Side-chain swaps in an antibody Fv modelled against a DUF1508 protein

The target was a DUF1508 domain-containing protein from Bacteroidota, with the sequence: MIRILENKNVGYYFILEAQSGQTLLKSINFTNKVAVQKAIDSLHNLSFNRNHFERKTNNTGQFFFNLNDDTAKLIGTSQLYDSEMGMENGIKNLTNRIILLKEENNL

The site comprised its N-terminal strand, parts of two helices and the C-terminal tail. The binder, an antibody Fv, began as: VH: EVKLQQSGAELVKPGASVKLSCTASGFTFTGHLIHWVKQRPGQGLEWIGRIFAFTRRAKYDPKFQGKATITVDMYSNIAYLRLTSLTSEDTAVYYCGRLAFITGTDLWGAGTTVTVSS VL: DIELTQSPSSVPVTLGESVSISCRSSTSLDKNNVNPPLYWFLQRPGQSPQLLIYYASLRYSGVSDRFSGSGSGTDFTLRISRVEAGDFGVYYCLQAGSNIDTFGSGTKLEIK

Co-folded model of the target and the binder:
């Protein structure tokens, strides 16, 4: 499920959730809901023959990833993972979720 | 040039089957939905179904379940519509279209005429 | 199943006049309160359909600003100003808000 949320004093963002309700991706902030919806719509047009994931580690040793668009601009960031395996499973889950959303023509 | 090229007209007998093709030029079907649309003589447009080329899974209007089968060969960039157990009700022009989520169907083939006659 | 009802079924129009075409959905097409998945196509005689309007109100690239779409929920309108000879044909709305897509019945725009 994709939900549009307001970040008071900053703007709007979306989250993409697993069926379990766990957050797979939190988008960057946008100034208005129209911009958020355009960002959500852009997920539908992501090329599957390119790597859009940027794997990272924070200063406490936790893992996370960025999702980038076809022009290498940041779309959003994952939750934190305690292991590299957890992060890789997160990438796999997010990828499968996006494929299903494209196939059903529903975002 | 970006286009969809459809196969030629078909004259077929009742009870037969036919397989129509739709070839992408100037782009690949990867990441696209391809749909098929029926138009009987003098009638409106009827949506048959669509396929997502990446997963090769199709969805159909219930009216066409068992009548139509949509497949795709991602490597050759060809989408197919198979129609079975043909009757006079299947006499129509069949269009393929590329469905983009944001803009909808922005690219159409020229159509293939199927004539079912004894 | 979502049904789309178009009205009128045909309309005779004089060149240079304006006309409105209606499409009504049996179920609301609002999604996230933005961008209803409703589309408008023109099919000229002997031709494939061509896209005019997407998301109910946005003109596809290269479409004249004489075409405008409006509406939300269940009620949608295509307006054509200063009708030209190339505008005659059949106009279809289409919804893509469910697992299956649905065309409207069509509205024929014909010369008076």
């Amino acid at each position: 499920m994709i939900r549009i949320l307001e970040n008071k004093n900053v703007g709007y963002y979306f989250i993409l959730e697993a069926q379990s309700g766990q957050t797979l991706l939190k988008s960057i902030n946008f100034t208005n809901k129209v911009a958020v919806q355009k960002a959500i719509d852009s997920l539908h047009n992501l090329s599957f023959n390119r790597n859009h994931f940027e794997r990272k580690t924070n200063n406490t040793g936790q893992f996370f990833f960025n999702l980038n668009d076809d022009t290498a601009k940041l779309i959003g960031t994952s939750q934190l993972y305690d292991s590299e395996m957890g992060m890789e499973n997160g990438i796999k889950n997010l990828t499968n979720r996006i494929i299903l959303l494209k196939e059903e023509n529903n975002l | 040039e970006v286009k969809l090229q459809q196969s030629g007209a078909e004259l077929v007998k009742p009870g037969a089957s036919v397989k129509l093709s739709c070839t992408a030029s100037g782009f690949t079907f990867t990441g696209h939905l391809i749909h098929w649309v029926k138009q009987r003589p003098g009638q409106g447009l009827e949506w048959i179904g669509r396929i997502f080329a990446f997963t090769r899974r199709a969805k159909y209007d219930p009216k066409f379940q068992g009548k139509a089968t949509i497949t795709v060969d991602m490597y050759s960039n060809i989408a197919y519509l198979r129609l079975t157990s043909l009757t006079s009700e299947d006499t129509a022009v069949y269009y393929c279209g590329r469905l983009a989520f944001i803009t909808g169907t922005d690219l159409w083939g020229a159509g293939t005429t199927v004539t079912v006659s004894s | 199943d979502i049904e789309l009802t178009q009205s009128p079924s045909s309309v005779p129009v004089t060149l240079g006049e304006s006309v409105s075409i209606s499409c009504r959905s049996s179920t609301s097409l609002d999604k996230n309160n933005v961008n209803p998945p409703l589309y408008w196509f023109l099919q000229r005689p002997g031709q494939s359909p061509q896209l005019l309007i997407y998301y109910a109100s946005l003109r596809y690239s290269g479409v004249s600003d004489r075409f405008s779409g409006s509406g939300s929920g269940t009620d949608f309108t295509l307006r054509i100003s200063r009708v030209e000879a190339g505008d005659f044909g059949v106009y279809y709305c289409l919804q893509a808000g469910s697992n299956i897509d649905t065309f409207g019945s069509g509205t024929k725009l014909e010369i008076k």

Heavy- and light-chain residues carry the prefixes H: and L:, target residues carry none, and numbering is sequential along each chain. All structures were predicted, and each swap's effect was judged by computation rather than measured. The parent sequence of each trial was the best design up to that point.

1. H:F54W with H:R57A weakened predicted binding. In the parent sequence, H:Phe54 lay against Phe48 and Ile99, and H:Arg57 formed a salt bridge with Glu103. The variant could not be placed reliably. Alanine cannot pair with a carboxylate, although the bulkier tryptophan may also have contributed.

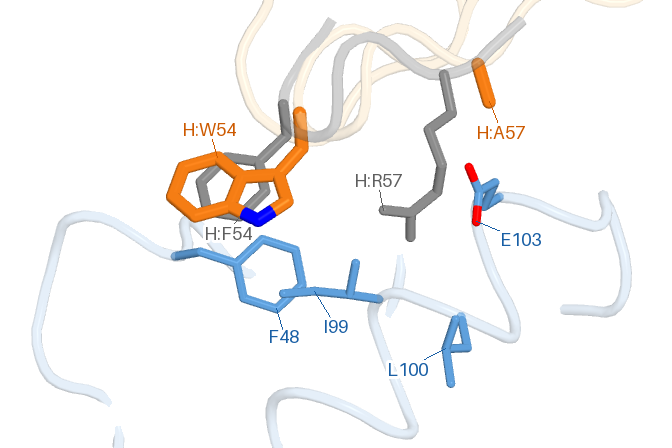
H:F54W and H:R57A near target Phe48, Ile99 and Glu103, with old side chains gray, new ones orange and target residues blue. Dashes in these pictures mark polar contacts in a single prediction; only those that persist from model to model count as bonds in the text.

2. H:F52H with H:F101P made the design far less likely to bind, by the model. H:Phe52 had rested on Lys102 and Glu103, and H:Phe101 on Asn105. No dependable pose emerged; the more polar histidine may have packed poorly, or proline may have distorted CDR-H3.

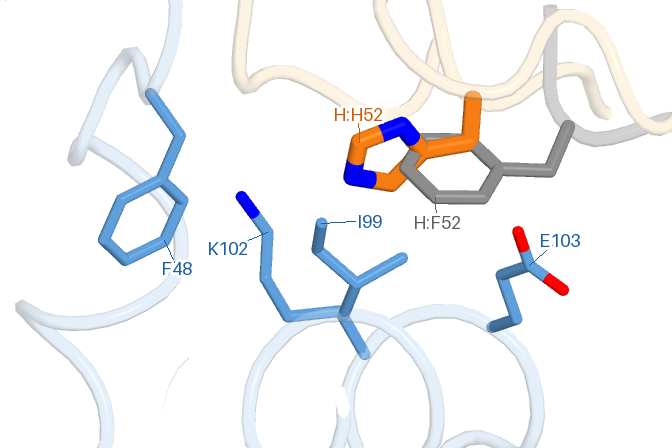
H:F52H beside target Ile99, Lys102 and Glu103.

3. H:F54Q with L:A96L raised computed binding, and both swaps were kept. H:Gln54 retained contact with Ile99 but not Phe48. L:Leu96 packed against Asn105, which alanine had only grazed, and hydrogen bonds appeared from the L:Gly97 backbone to Asn105 and from L:Ser98 to Asn106. This closer fit to the tail plausibly outweighed the loss of H:Leu33 packing on Asn105 and of the H:Arg50 bond to the Glu104 backbone.

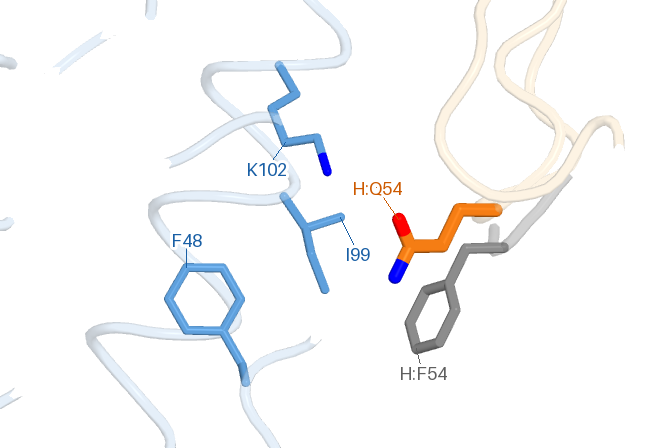
H:F54Q with target Phe48, Ile99 and Lys102.

4. H:F52L with H:R57E was inferior by the score. H:Leu52 touched Glu103 but no longer Lys102, and H:Glu57 replaced the salt bridge to Glu103 with a presumably repulsive meeting of two acids. The bond from L:Ser98 to Asn106 also disappeared.

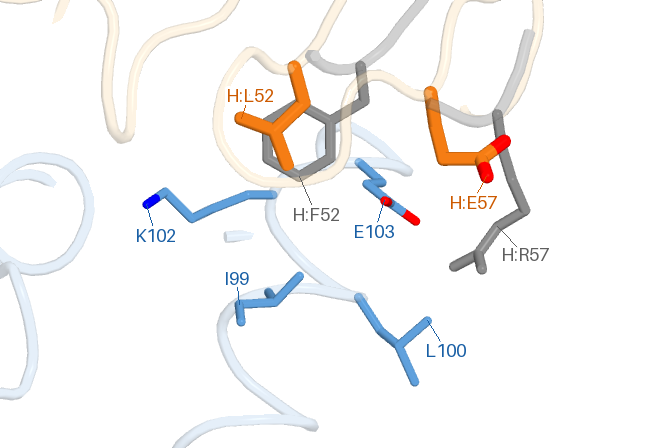
H:F52L and H:R57E near target Lys102 and Glu103.

5. H:R50T lowered computed binding. In this parent sequence, the arginine donated a hydrogen bond to the Glu103 backbone. Threonine was probably too short to do the same, although the variant's pose was too uncertain to confirm this.

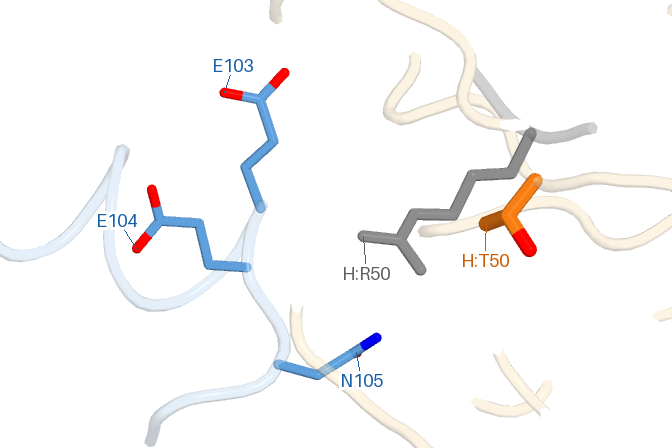
H:R50T with target Glu103, Glu104 and Asn105.

6. With H:G31N and L:N33G, predicted binding was stronger, and the pair entered the parent sequence. H:Gly31 had scarcely reached Lys102, whereas the asparagine hydrogen-bonded to it and to the His44 backbone. L:Gly33 gave up the packing that L:Asn33 had made on Ile4. The new polar bonds offered a likely explanation, but a more flexible CDR-L1 could also have helped.

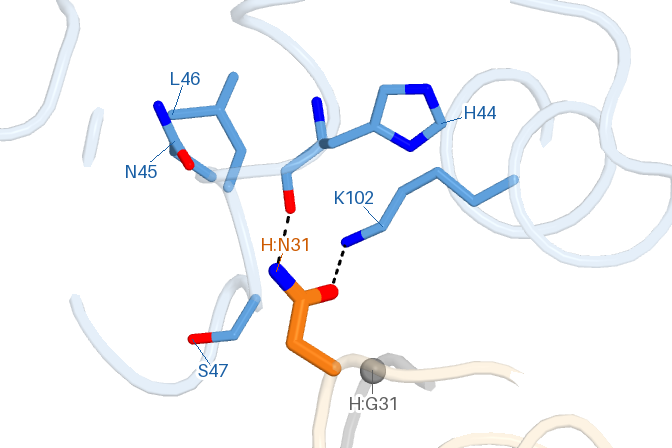
H:G31N near target His44 and Lys102.

7. H:R57K with L:S98V left the design less likely to bind, by the model. Lysine preserved the salt bridge to Glu103, but H:Arg50 lost its bond to that residue's backbone. Valine, lacking a hydroxyl, merely leaned on Asn106 where serine had hydrogen-bonded. Either loss could have mattered.

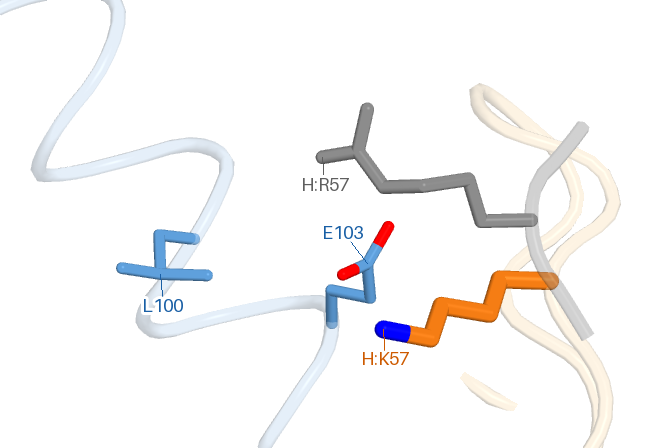
H:R57K beside target Leu100 and Glu103.

8. H:R50Y with L:S98N sent computed binding sharply down. Both swaps replaced hydrogen-bonding residues, H:Arg50 at the Glu103 backbone and L:Ser98 at Asn106, and no trustworthy complex was obtained. The replacements can also form hydrogen bonds, which suggested that reach, shape or charge mattered as well.

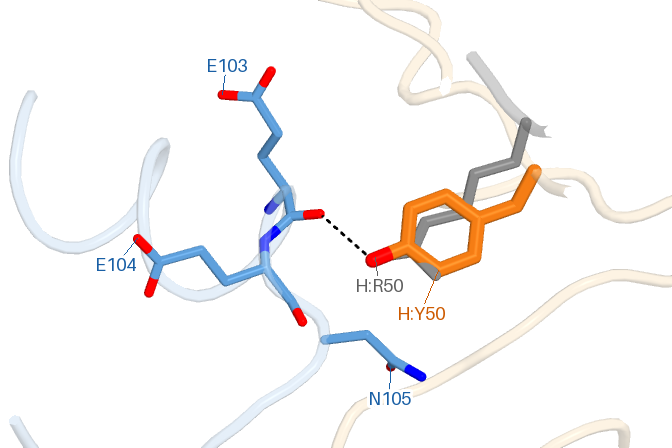
H:R50Y with target Glu103, Glu104 and Asn105.

9. H:F52W with L:N32Y gave much weaker predicted binding. H:Phe52 had covered Lys102 and Glu103, while L:Asn32 had touched Ile4. Either enlarged side chain may have crowded the interface, but the model settled on no clear arrangement.

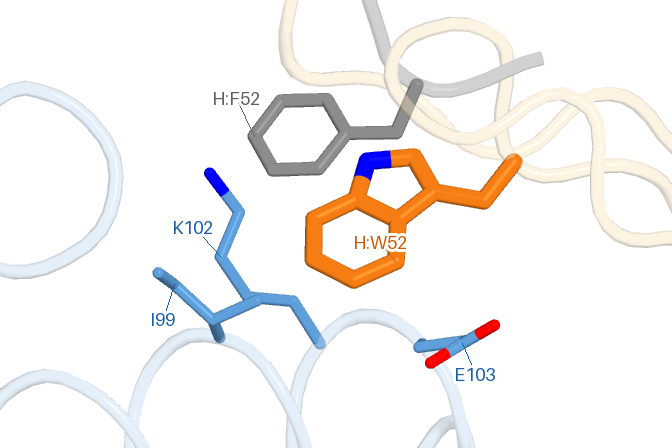
H:F52W near target Ile99, Lys102 and Glu103.

10. H:L33N with H:I102F left computed binding essentially unchanged, and the parent sequence stood. H:Asn33 hydrogen-bonded to the backbone of Lys102, a residue leucine had only brushed. H:Phe102 lay on Lys38 and Asp41, whereas isoleucine had met Asp41 and His44. The added bond and shifted packing brought no net advantage.

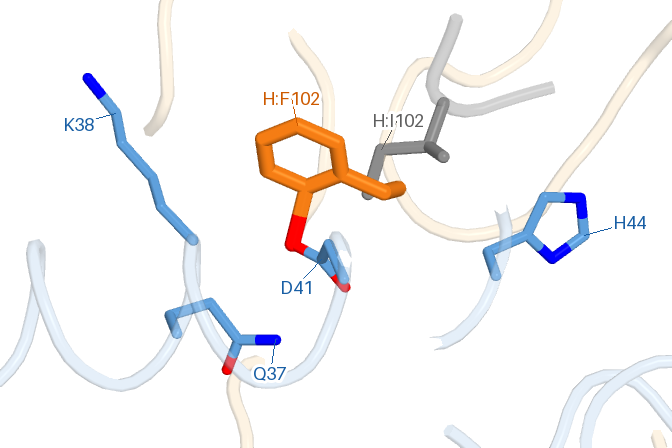
H:I102F among target Lys38, Asp41 and His44.

11. H:R57K alone was inferior by the score. The salt bridge and packing with Glu103 survived, yet the bonds from H:Arg50 to the Glu103 backbone and from L:Ser98 to Asn106 were lost. Positive charge thus seemed insufficient; arginine's longer reach and flat guanidinium group may have supported the surrounding geometry.

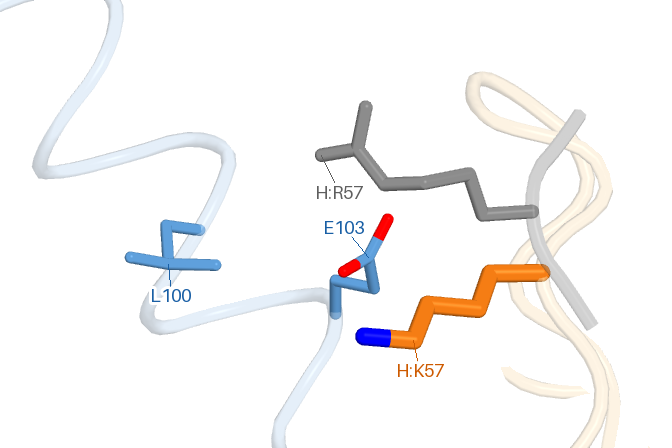
H:R57K with target Leu100 and Glu103.

12. L:P37K made the design more likely to bind, by the model, and was carried forward. Proline had made no lasting target contact, but lysine hydrogen-bonded to the backbone of the terminal Leu107. L:Asn32 also gained packing on Arg3 and a main-chain hydrogen bond with Ile4. A long cationic side chain plausibly suited the C-terminus, and removing proline may have let CDR-L1 settle against the N-terminal strand.

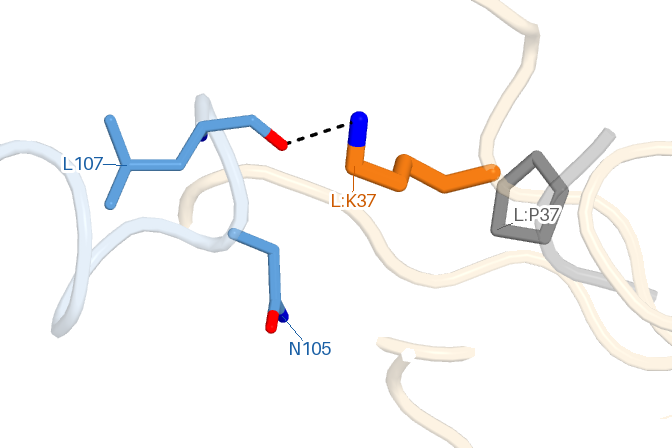
L:P37K near target Asn105 and Leu107.

13. After H:L33R and L:L96Y, predicted binding was far weaker. H:Arg33 hydrogen-bonded to Asn105 and the Lys102 backbone, where leucine had made only glancing contact. L:Tyr96 kept the packing on Asn105, and L:Lys37 gained a bond to that residue's backbone. These added contacts did not explain the decline.

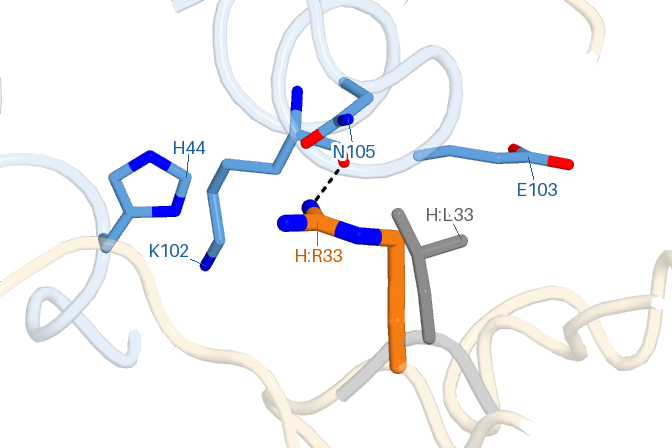
H:L33R with target Lys102, Glu103 and Asn105.

14. L:G33R made no appreciable difference to predicted binding and was not retained. Glycine had lightly touched Ile4; arginine lay against Leu107 and bonded to the backbones of Asn106 and Leu107. However, L:Asn32 lost its contacts with Arg3 and Ile4, and L:Val34 left Ile4. The loop apparently traded the strand for the tail.

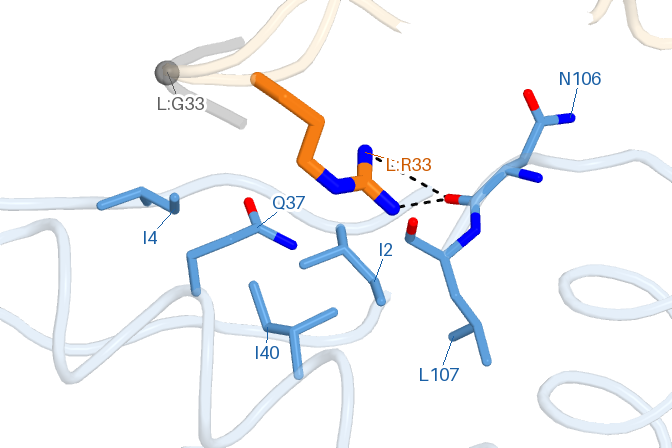
L:G33R among target Ile4, Asn106 and Leu107.

15. H:L33N with H:I102F, now on a parent sequence containing L:Lys37, raised computed binding, and both swaps were adopted. In place of leucine's marginal contacts, H:Asn33 bonded to the backbones of both Lys102 and Glu103. H:Phe102 rested on His44, whereas isoleucine had contacted Asp41. The contrast with trial 10 suggested that the light-chain swap had altered how this pair met the target.

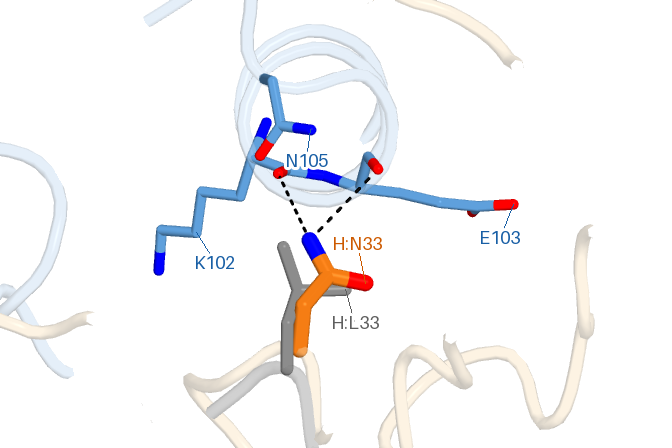
H:L33N beside target Lys102, Glu103 and Asn105.

16. H:T105P with L:S98V was markedly inferior by the score. L:Val98 touched Glu104 instead of bonding to Asn106. Neither H:Thr105 nor the proline engaged the target steadily, so any effect there was probably through loop shape. Contacts of H:Arg50 with Glu103, H:Phe102 with His44 and L:Asn35 with Gln37 vanished, although H:Asn33 gained a bond to Asn105 and H:Phe101 reached His44.

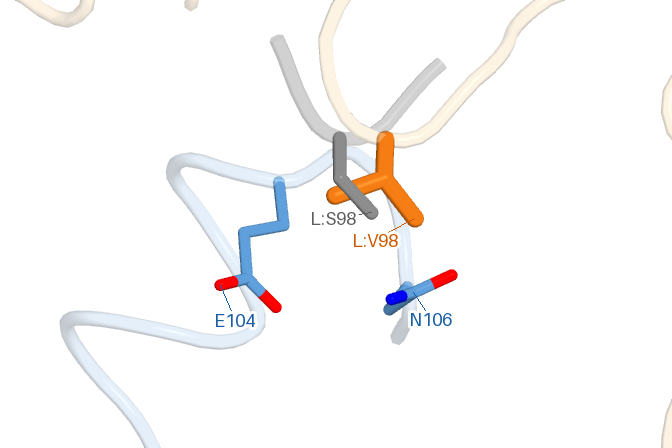
L:S98V with target Glu104 and Asn106.

17. With H:F101G, computed binding stayed about level, and the parent sequence was retained. The ring had only skimmed Asp41, and glycine made no consistent contact, so this side chain appeared dispensable. Elsewhere, H:Asn31 gained a bond to the His44 backbone as H:Asn33 lost its bond to the Lys102 backbone.

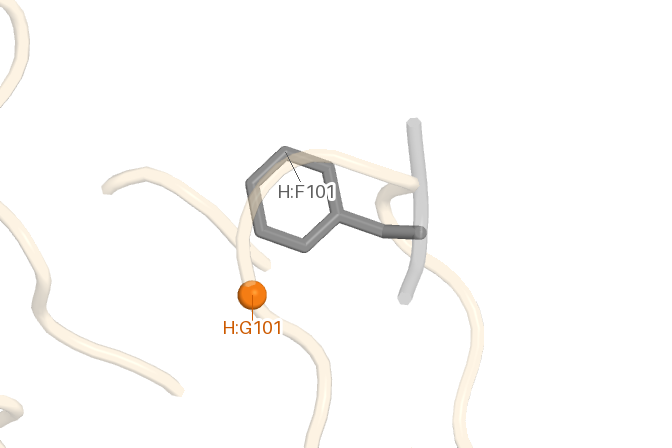
H:F101G, with the old binder laid onto the new pose and no target residue near enough to draw.

18. H:R57K with L:S98V, applied to the updated parent sequence, weakened predicted binding. Lysine still touched Glu103 but formed no salt bridge, and valine exchanged serine's bond to Asn106 for packing on Glu104. H:Asn33 also lost its bond to the Glu103 backbone, consistent with a loosened polar network.

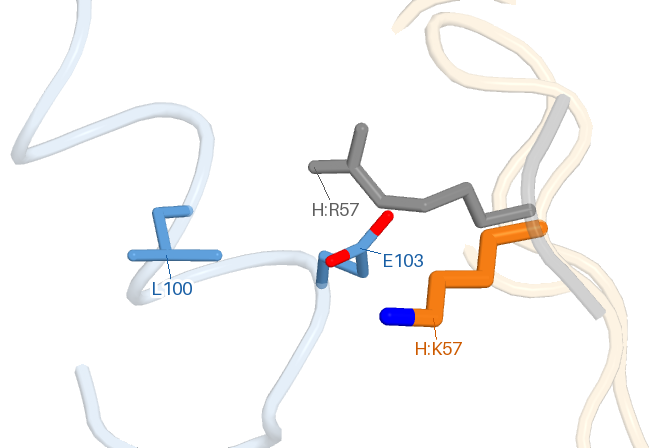
H:R57K near target Leu100 and Glu103.

The best design came from trial 15 and carried H:G31N, H:L33N, H:F54Q, H:I102F, L:N33G, L:P37K and L:A96L. Its predicted binding was far stronger than that of the starting design, and its interface was modelled with moderate confidence. Its sequence was: VH: EVKLQQSGAELVKPGASVKLSCTASGFTFTNHNIHWVKQRPGQGLEWIGRIFAQTRRAKYDPKFQGKATITVDMYSNIAYLRLTSLTSEDTAVYYCGRLAFFTGTDLWGAGTTVTVSS VL: DIELTQSPSSVPVTLGESVSISCRSSTSLDKNGVNPKLYWFLQRPGQSPQLLIYYASLRYSGVSDRFSGSGSGTDFTLRISRVEAGDFGVYYCLQLGSNIDTFGSGTKLEIK

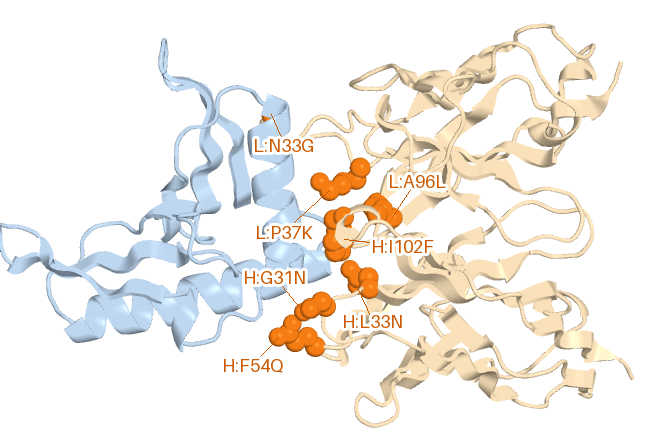
The whole final complex, with the target pale blue, the binder pale orange and side chains that differ from the start as orange spheres.

Overall, the predictions favored a largely polar grip on the target from Lys102 to Leu107. Single swaps supported arginine at H:50 for the Glu103 backbone, arginine at H:57 for its carboxylate, and lysine at L:37 for Leu107. Paired swaps, which gave less direct evidence, pointed to phenylalanine at H:52, asparagine at H:31 and H:33, leucine at L:96 against Asn105, and a small hydroxyl at L:98 for Asn106. Around this core, H:Gln54 met Ile99, H:Phe102 covered His44, CDR-L1 lay along the N-terminal strand, and the unvaried L:Tyr55 bonded to Gln37 and Asp41.

The predictions disfavored replacing either arginine, even with lysine at H:57. Computed binding also fell in every pair that altered H:Phe52 or L:Ser98, put proline in CDR-H3, or placed bulky residues at both H:33 and L:96. Extra contacts alone were an unreliable guide, particularly when they displaced existing ones.